# Minibinder edits against a DUF397 domain-containing protein

The target is a DUF397 domain-containing protein from Pseudonocardiaceae.

Target sequence: MTATLGRAGWRISSYSSNGESCVDVDFTASGVEIRHSQHPHGPRIEFTADEWTAWLDEVGGGVVTNDNGAVTVRTYDGGWLVTAMRTSHELRYTIAEIDAFRRGVLDGEFSRENALAATP

Starting binder: SNFYDKQEELQEEYDREIDEIMRQNPGASPEEQKALRKRVFEKGRDKYRELLEEYEREEAREERRRRRNQ

Modelled complex:
Amino acid sequence: MTATLGRAGWRISSYSSNGESCVDVDFTASGVEIRHSQHPHGPRIEFTADEWTAWLDEVGGGVVTNDNGAVTVRTYDGGWLVTAMRTSHELRYTIAEIDAFRRGVLDGEFSRENALAATP
Amino acid sequence: SNFYDKQEELQEEYDREIDEIMRQNPGASPEEQKALRKRVFEKGRDKYRELLEEYEREEAREERRRRRNQ
């Protein structure tokens, strides 16, 4: 078992209300992981720091470009199916979950600098 | 509000512009292609911000109406 550095803990967008399910984000020593908050033992998708920055730009830009190096996004009923390019692991998010995540991204909540400044 | 319909229109516009700019630059290197995609993306980003701000204003107006009607 390898301990993970960067133990800021899993975090969600401030726009996720009342324990709603959401994109769950953890900053690690090597980069960033995401999962679905309701499935803590389900799949996780890893990003390098550069991939994370690129993906956040895409999320905040309002279009799916798939030009981030880590994930491919496909839309389903307005929600997202996020597939890791390296592992093929999948995470599915509803439109409400993605809207909350995007709003947090636009407020800068998920850059590494801001996320670590708000450490638990 | 038809925010999600308008967001879908932005996606379709992005996809069309990507197809066009790549057709116009068939010999572009991978680095040139990335720069071209970034230009298309950046042009649409301001439109998306305006769309989101309009949606948020509509959402706030609807919330005031609901509170008044309770």

All structures and binding effects described here are computed predictions, not measurements.

## The binder's first helix

Q: Is the p.Phe3Tyr mutant a weaker or stronger partner for the target?

A: Apparently neither, by prediction. Binder Phe3 has no steady contact, and tyrosine only grazes target Asp99. Binder Arg45 also settles against target Gly61, to no evident benefit. The starting design remains the template, the best so far, on which each mutant is built.

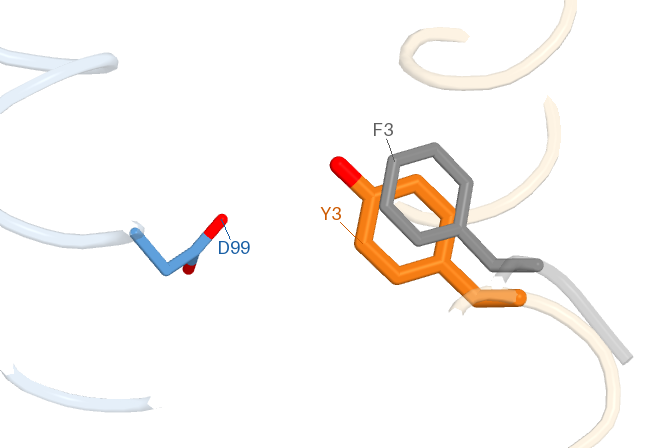
Close-up of p.Phe3Tyr near target Asp99, with the old side chain gray, the new one orange and target residues blue. Only one of the repeated predictions is pictured each time, with dashes for its possible hydrogen bonds; the text goes by what most predictions agree on, which may be fewer bonds.

Q: Would p.Gln11Asp make the binder better?

A: Probably not; predicted binding is far worse. Binder Gln11 lies against target Val63 and Val64 and hydrogen-bonds to the Val64 backbone. The mutant cannot be placed reliably, perhaps because aspartate is shorter, charged and unable to donate that bond.

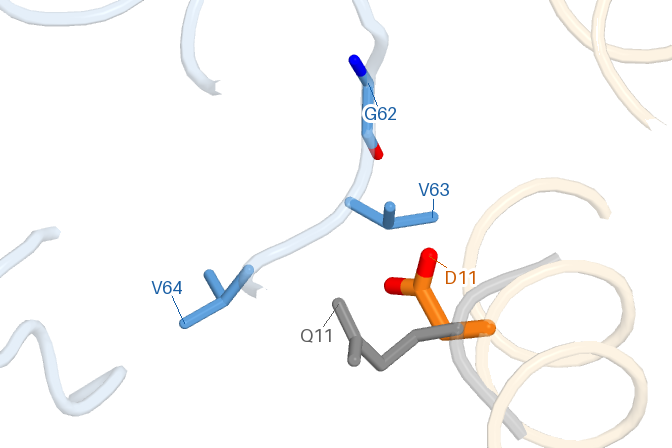
p.Gln11Asp laid onto the template's pose, beside target Gly62, Val63 and Val64.

Q: Is p.Gln11Val a good or bad idea for binding?

A: A bad idea; predicted binding drops sharply. No dependable binding mode emerges. Valine might seem suited to the target's valines, but it lacks glutamine's reach and hydrogen-bonding amide.

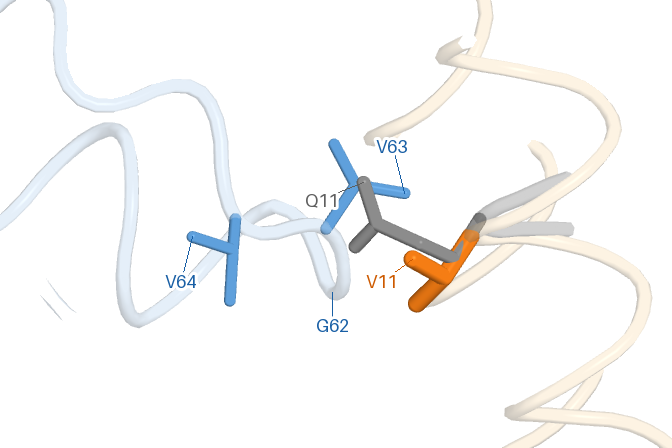
p.Gln11Val laid onto the template's pose, with target Gly62, Val63 and Val64.

Q: Does p.Tyr14Arg give a weaker or stronger partner?

A: Much weaker, the prediction suggests. Binder Tyr14 covers target Val63 and Thr65, while the mutant's position is uncertain. A flexible, charged chain is probably a poor substitute for a ring on this uncharged patch.

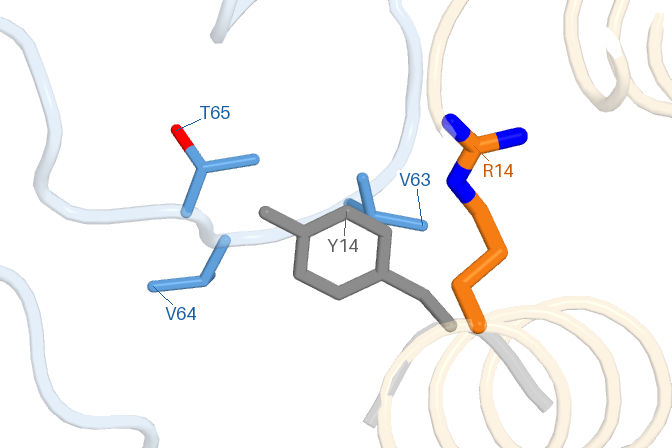
p.Tyr14Arg laid onto the template's pose, near target Val63, Val64 and Thr65.

## The second helix and its partners in the first

Q: Would p.Glu56Ile improve the binder?

A: Probably not; predicted binding looks unchanged. Binder Glu56, in the second helix, trades its salt bridge with target Arg103 for nonpolar contact with the same residue. Binder Arg45 and Arg49 also meet target Gly61 and Leu106, respectively. These gains may offset the lost bridge, but the template stays.

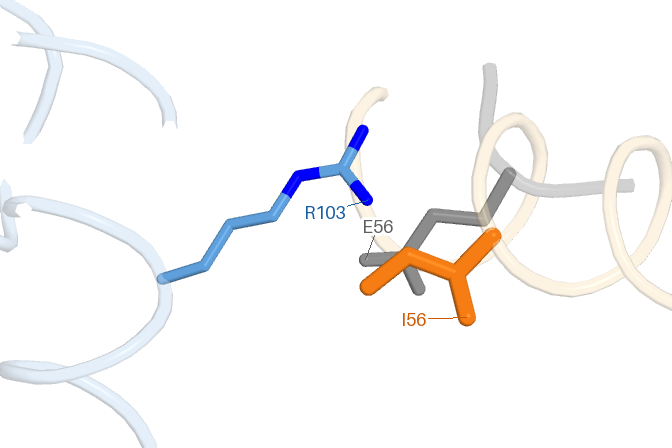
Close-up of p.Glu56Ile with target Arg103.

Q: What about p.Leu10Arg with p.Arg37Tyr: good idea or bad?

A: Bad; computed binding falls. In the template, Leu10 brushes target Val63 and Arg37 forms a salt bridge with target Asp67. The mutant has no trustworthy placement. Either losing the charge pair or putting a charge beside valine could be responsible.

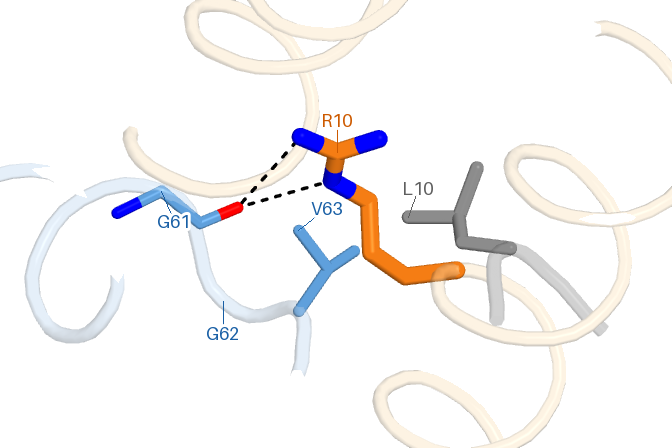
Close-up of p.Leu10Arg with target Gly61, Gly62 and Val63.

Q: Do p.Tyr14Trp and p.Tyr48Met together weaken or strengthen binding?

A: They are predicted to weaken it greatly. Binder Tyr14 rests on target Val63 and Thr65. Binder Tyr48 lies over target Gly61 and Gly62, and both touches and hydrogen-bonds to target Arg102. The mutant's arrangement is unresolved. Tryptophan may be too bulky, or methionine may fail to replace a flat ring against the glycines' exposed backbone.

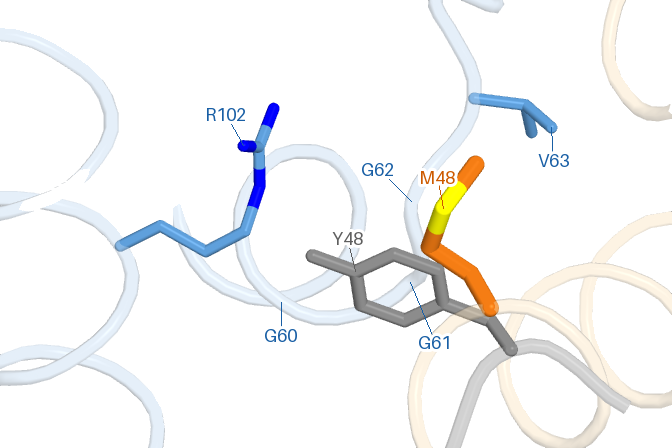
p.Tyr48Met laid onto the template's pose, with target Gly60 through Val63 and Arg102.

Q: Would combining p.Phe3Tyr and p.Arg49Leu make a better binder?

A: Probably, yes; predicted binding improves. Neither original residue has a steady contact. Now Tyr3 sits against target Asp99 and hydrogen-bonds to it, and Leu49 meets target Leu106, although binder Tyr48 loses its hydrogen bond to target Arg102. Since p.Phe3Tyr alone is neutral, the leucine pairing probably matters, possibly in cooperation with Tyr3. This mutant becomes the template.

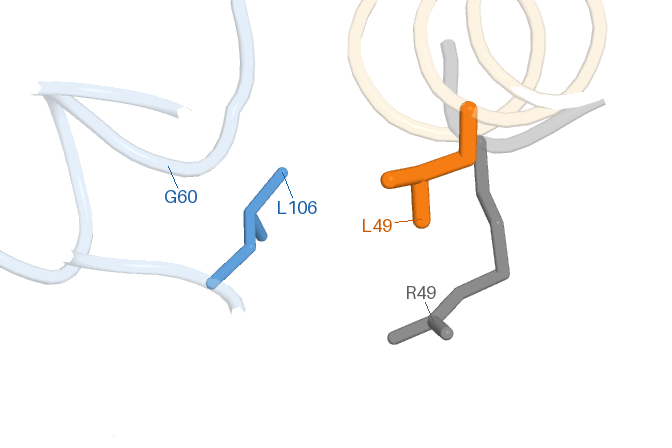
Close-up of p.Arg49Leu with target Gly60 and Leu106.

Q: Is p.Tyr3Leu plus p.Arg45Asn good or bad for binding?

A: Bad, with a steep predicted drop. The template's Tyr3 bonds to target Asp99 and its Arg45 leans on target Gly61, but the mutant cannot be positioned with confidence. Leucine has no hydroxyl, and asparagine may be too short; their effects cannot be separated.

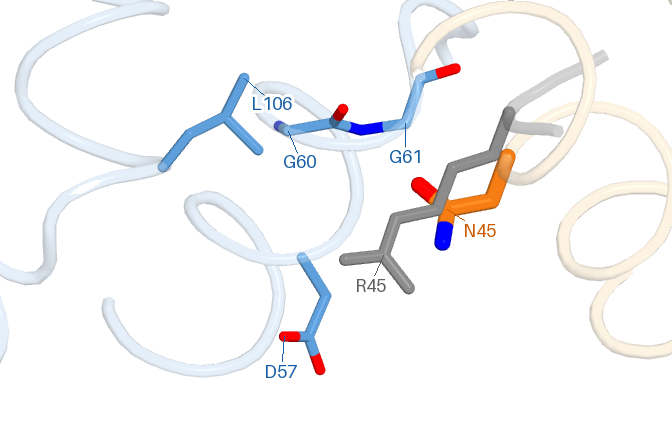
Close-up of p.Arg45Asn with target Asp57, Gly60, Gly61 and Leu106.

## The target's glycine and valine loop

Q: Is the p.Gln11Leu mutant a weaker or stronger partner?

A: Far weaker, in the model, and without a reliable placement. Leucine is close to glutamine in size but cannot bond to the backbone of target Val64. Taken with aspartate and valine, this suggests that binder position 11 needs the amide itself.

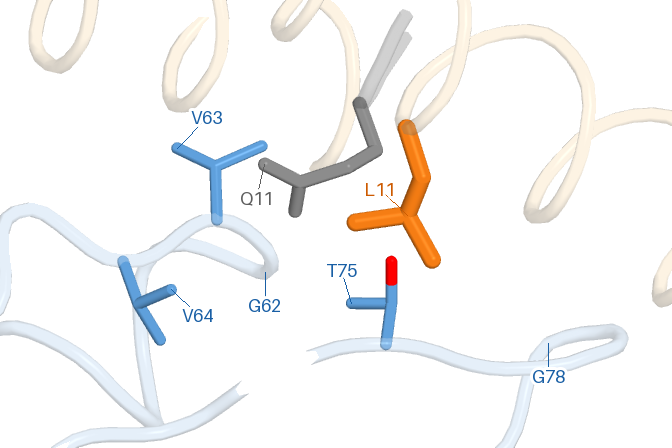
Close-up of p.Gln11Leu with target Gly62, Val63, Val64, Thr75 and Gly78.

Q: Would p.Leu10Lys with p.Tyr48Lys help the binder?

A: Probably not; expected binding is much worse. The template's Leu10 skims target Val63, and its Tyr48 covers target Gly61, Gly62 and Arg102. No clear complex is predicted. Lys48 gives up the ring and might be repelled by Arg102, though Lys10 may also contribute.

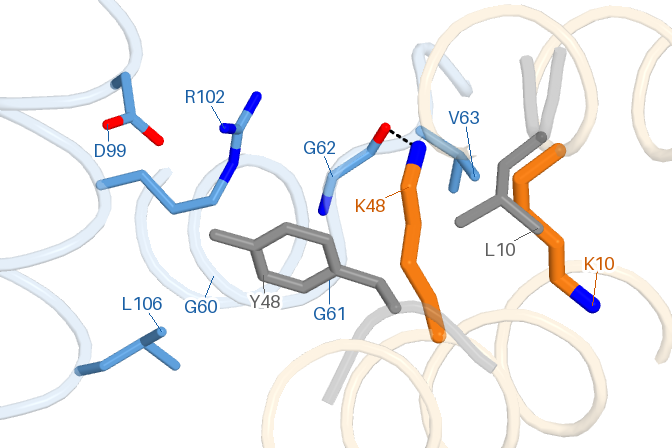
p.Tyr48Lys and p.Leu10Lys, with target Gly60 through Val63, Asp99, Arg102 and Leu106.

Q: Good idea or bad: p.Arg45Asn alongside p.Tyr48Asn?

A: Bad; modelled binding falls a long way. Binder Arg45 and Tyr48 both rest on target Gly61, with Tyr48 extending to Gly62 and Arg102. The mutant's fit is uncertain, plausibly because short asparagines leave that surface uncovered.

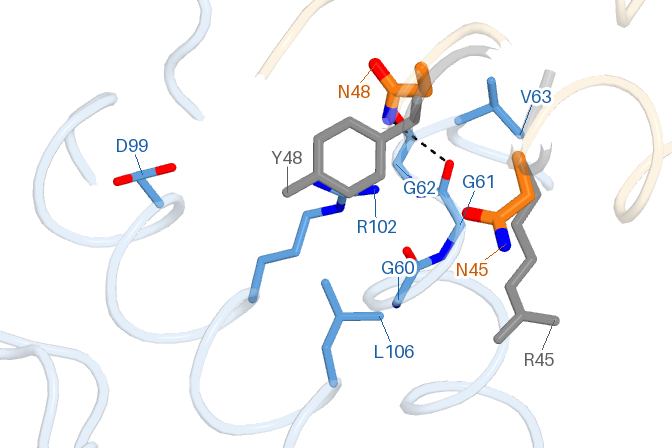
p.Tyr48Asn and p.Arg45Asn, with target Gly60 through Val63, Asp99, Arg102 and Leu106.

## The target's Ile95 to Leu106 helix and its surroundings

Q: Does p.Glu56Trp make a weaker or stronger partner?

A: Weaker, it appears from the prediction. Tryptophan replaces the salt bridge to target Arg103 with contact against Arg103 and Leu106. Binder Phe41 gains contact with target Asp57, and binder Tyr48 regains its bond to target Arg102. However, binder Tyr3 and Tyr4 both lose hold of target Asp99. Since isoleucine is tolerated here in the starting design, the large ring may be shifting the binder.

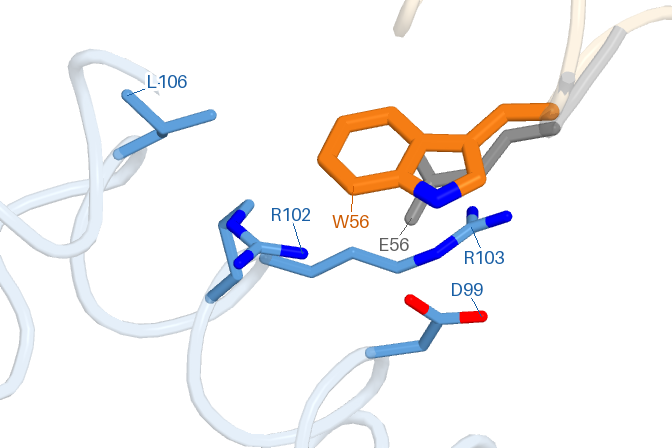
p.Glu56Trp, with the old binder laid onto the new pose, near target Asp99, Arg102, Arg103 and Leu106.

Q: Would p.Arg45Lys make the binder better?

A: Probably, yes; computed binding rises. Lysine keeps arginine's positive charge and its contact with target Gly61, while binder Gln7 gains a hydrogen bond to target Arg102. The slimmer tip may fit more easily, though the contacts do not fully explain the gain. This mutant is the new template.

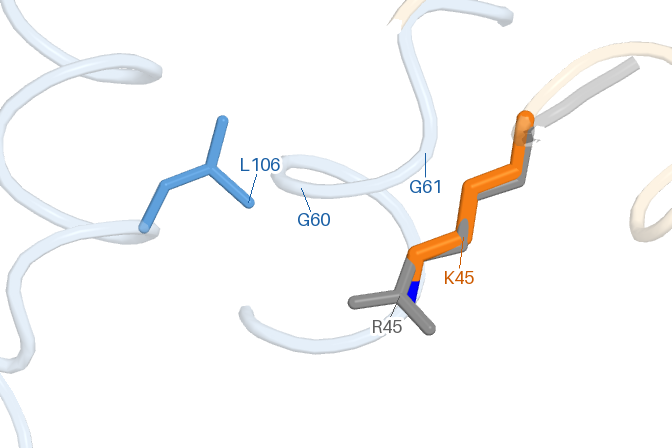
Close-up of p.Arg45Lys with target Gly60, Gly61 and Leu106.

Q: Is pairing p.Gln7Asp with p.Leu52Gln a good or bad move?

A: A bad one; predicted binding plunges. The template's Gln7 hydrogen-bonds to target Asp99 and Arg102, and its Leu52 lies along target Arg103. The mutant finds no convincing position. Asp7 may be repelled by Asp99, and Gln52 makes a nonpolar contact site polar; either could hurt.

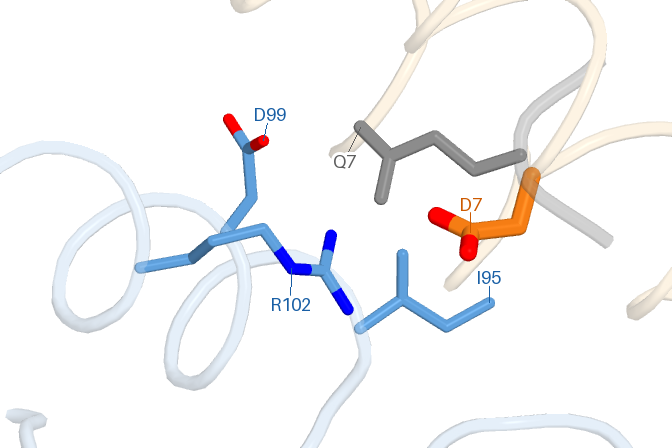
Close-up of p.Gln7Asp with target Ile95, Asp99 and Arg102.

Q: With p.Gln7Val and p.Leu52Tyr, is the binder a weaker or stronger partner?

A: Much weaker, by prediction. Val7 touches target Ile95 but gives up the bonds to Asp99 and Arg102. Tyr52 keeps the contact with target Arg103 and hydrogen-bonds to target Tyr15. Binder Arg37, Phe41 and Tyr48 gain contacts with target Thr65, Asp57 and Asp99, respectively. Yet binder Gln11 loses target Val63 and Val64, including the backbone bond. That loss may outweigh the gains, though it cannot be traced to either edit alone.

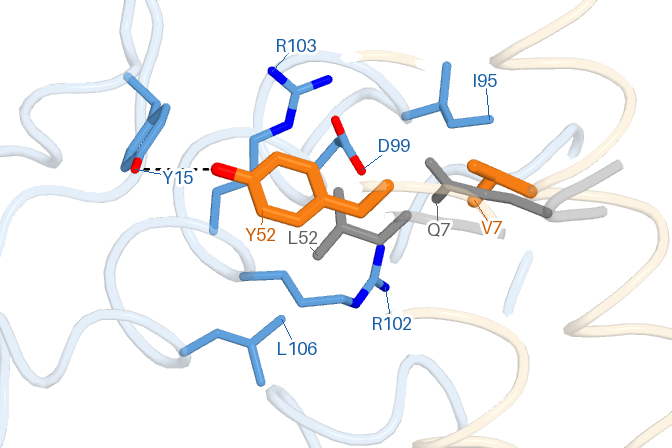
p.Gln7Val and p.Leu52Tyr, with target Tyr15, Ile95, Asp99, Arg102, Arg103 and Leu106.

Q: Would p.Leu10Val with p.Tyr48Glu be an improvement?

A: Probably not; modelled binding looks far worse. The template's Leu10 lightly meets target Val63, and its Tyr48 rests on target Gly62 and Arg102. Glutamate could in principle pair with Arg102, but no reliable complex appears. Every mutant lacking Tyr48 fares badly, which hints that the ring matters, although each carries another edit.

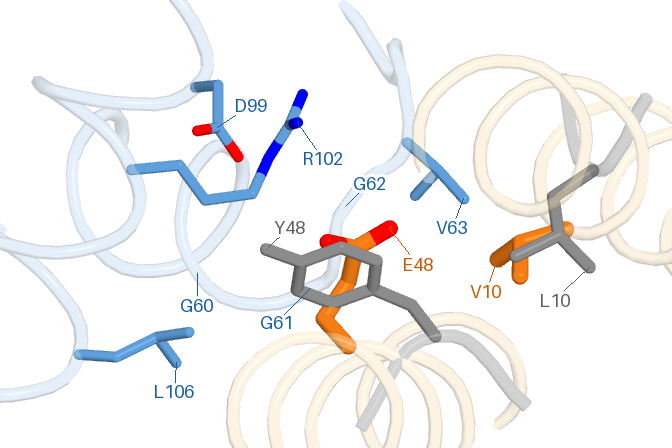
p.Tyr48Glu and p.Leu10Val, with target Gly60 through Val63, Asp99, Arg102 and Leu106.

Q: And p.Glu8Ile: good idea or bad for binding?

A: A good idea; predicted affinity rises. Binder Glu8, in the first helix, touches target Gly78 and Ile95. Isoleucine keeps these contacts and extends to target Asp77. It probably suits Ile95 better and removes a negative charge near Asp77. The edit is carried into the template.

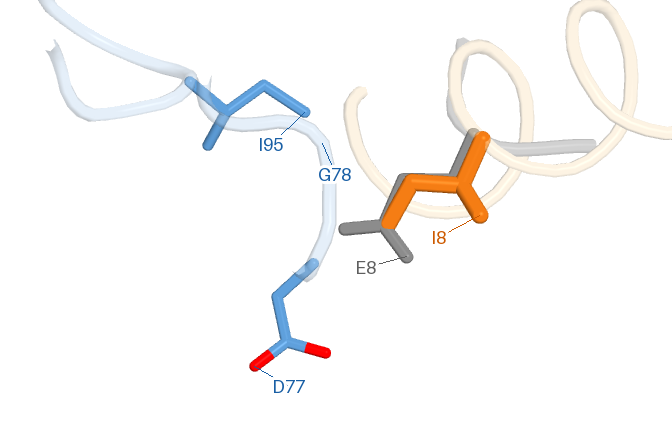
Close-up of p.Glu8Ile with target Asp77, Gly78 and Ile95.

## What the target wants from a binder

The best design carries p.Phe3Tyr, p.Glu8Ile, p.Arg45Lys and p.Arg49Leu. It is predicted to bind far better than the start, with a confidently modelled interface.

Final binder: SNYYDKQIELQEEYDREIDEIMRQNPGASPEEQKALRKRVFEKGKDKYLELLEEYEREEAREERRRRRNQ

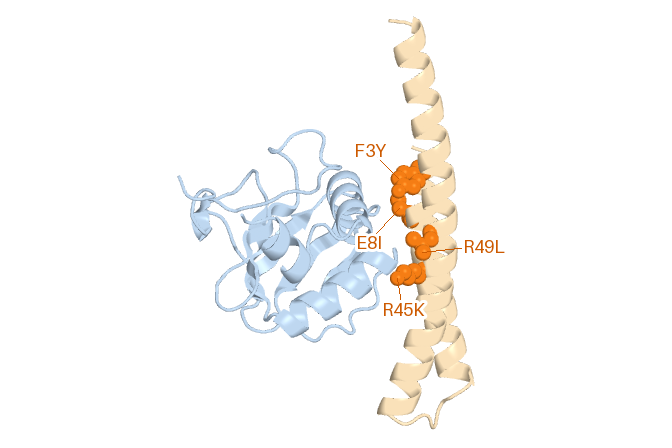
The whole final complex, with the target pale blue, the binder pale orange and side chains that differ from the start as orange spheres.

Along the target's loop, the predictions most clearly favor binder Gln11, whose amide reaches the Val64 backbone, and Tyr14, against Val63 and Thr65. Over the target's glycines they favor Lys45 and, less conclusively, the flat ring of Tyr48. Binder Phe41, never edited, also covers this loop.

Along the target's helix, they favor hydrogen-bond donors facing Asp99, namely binder Tyr3 and Gln7. Nonpolar side chains suit the flanks: binder Ile8 and Tyr4 by target Ile95, Leu49 by Leu106, and Leu52 along Arg103. Binder Arg37 forms a salt bridge with target Asp67, and Glu56 and Glu59 pair with target Arg103, although position 56 tolerates isoleucine.

The predictions argue against replacing binder Gln11, putting arginine at 14 or placing tryptophan at 56. Paired edits also counsel caution about removing Tyr48, shortening Gln7 or using asparagine at 45. New contacts appear to be worth little when the hold on target Val64 or Asp99 is lost.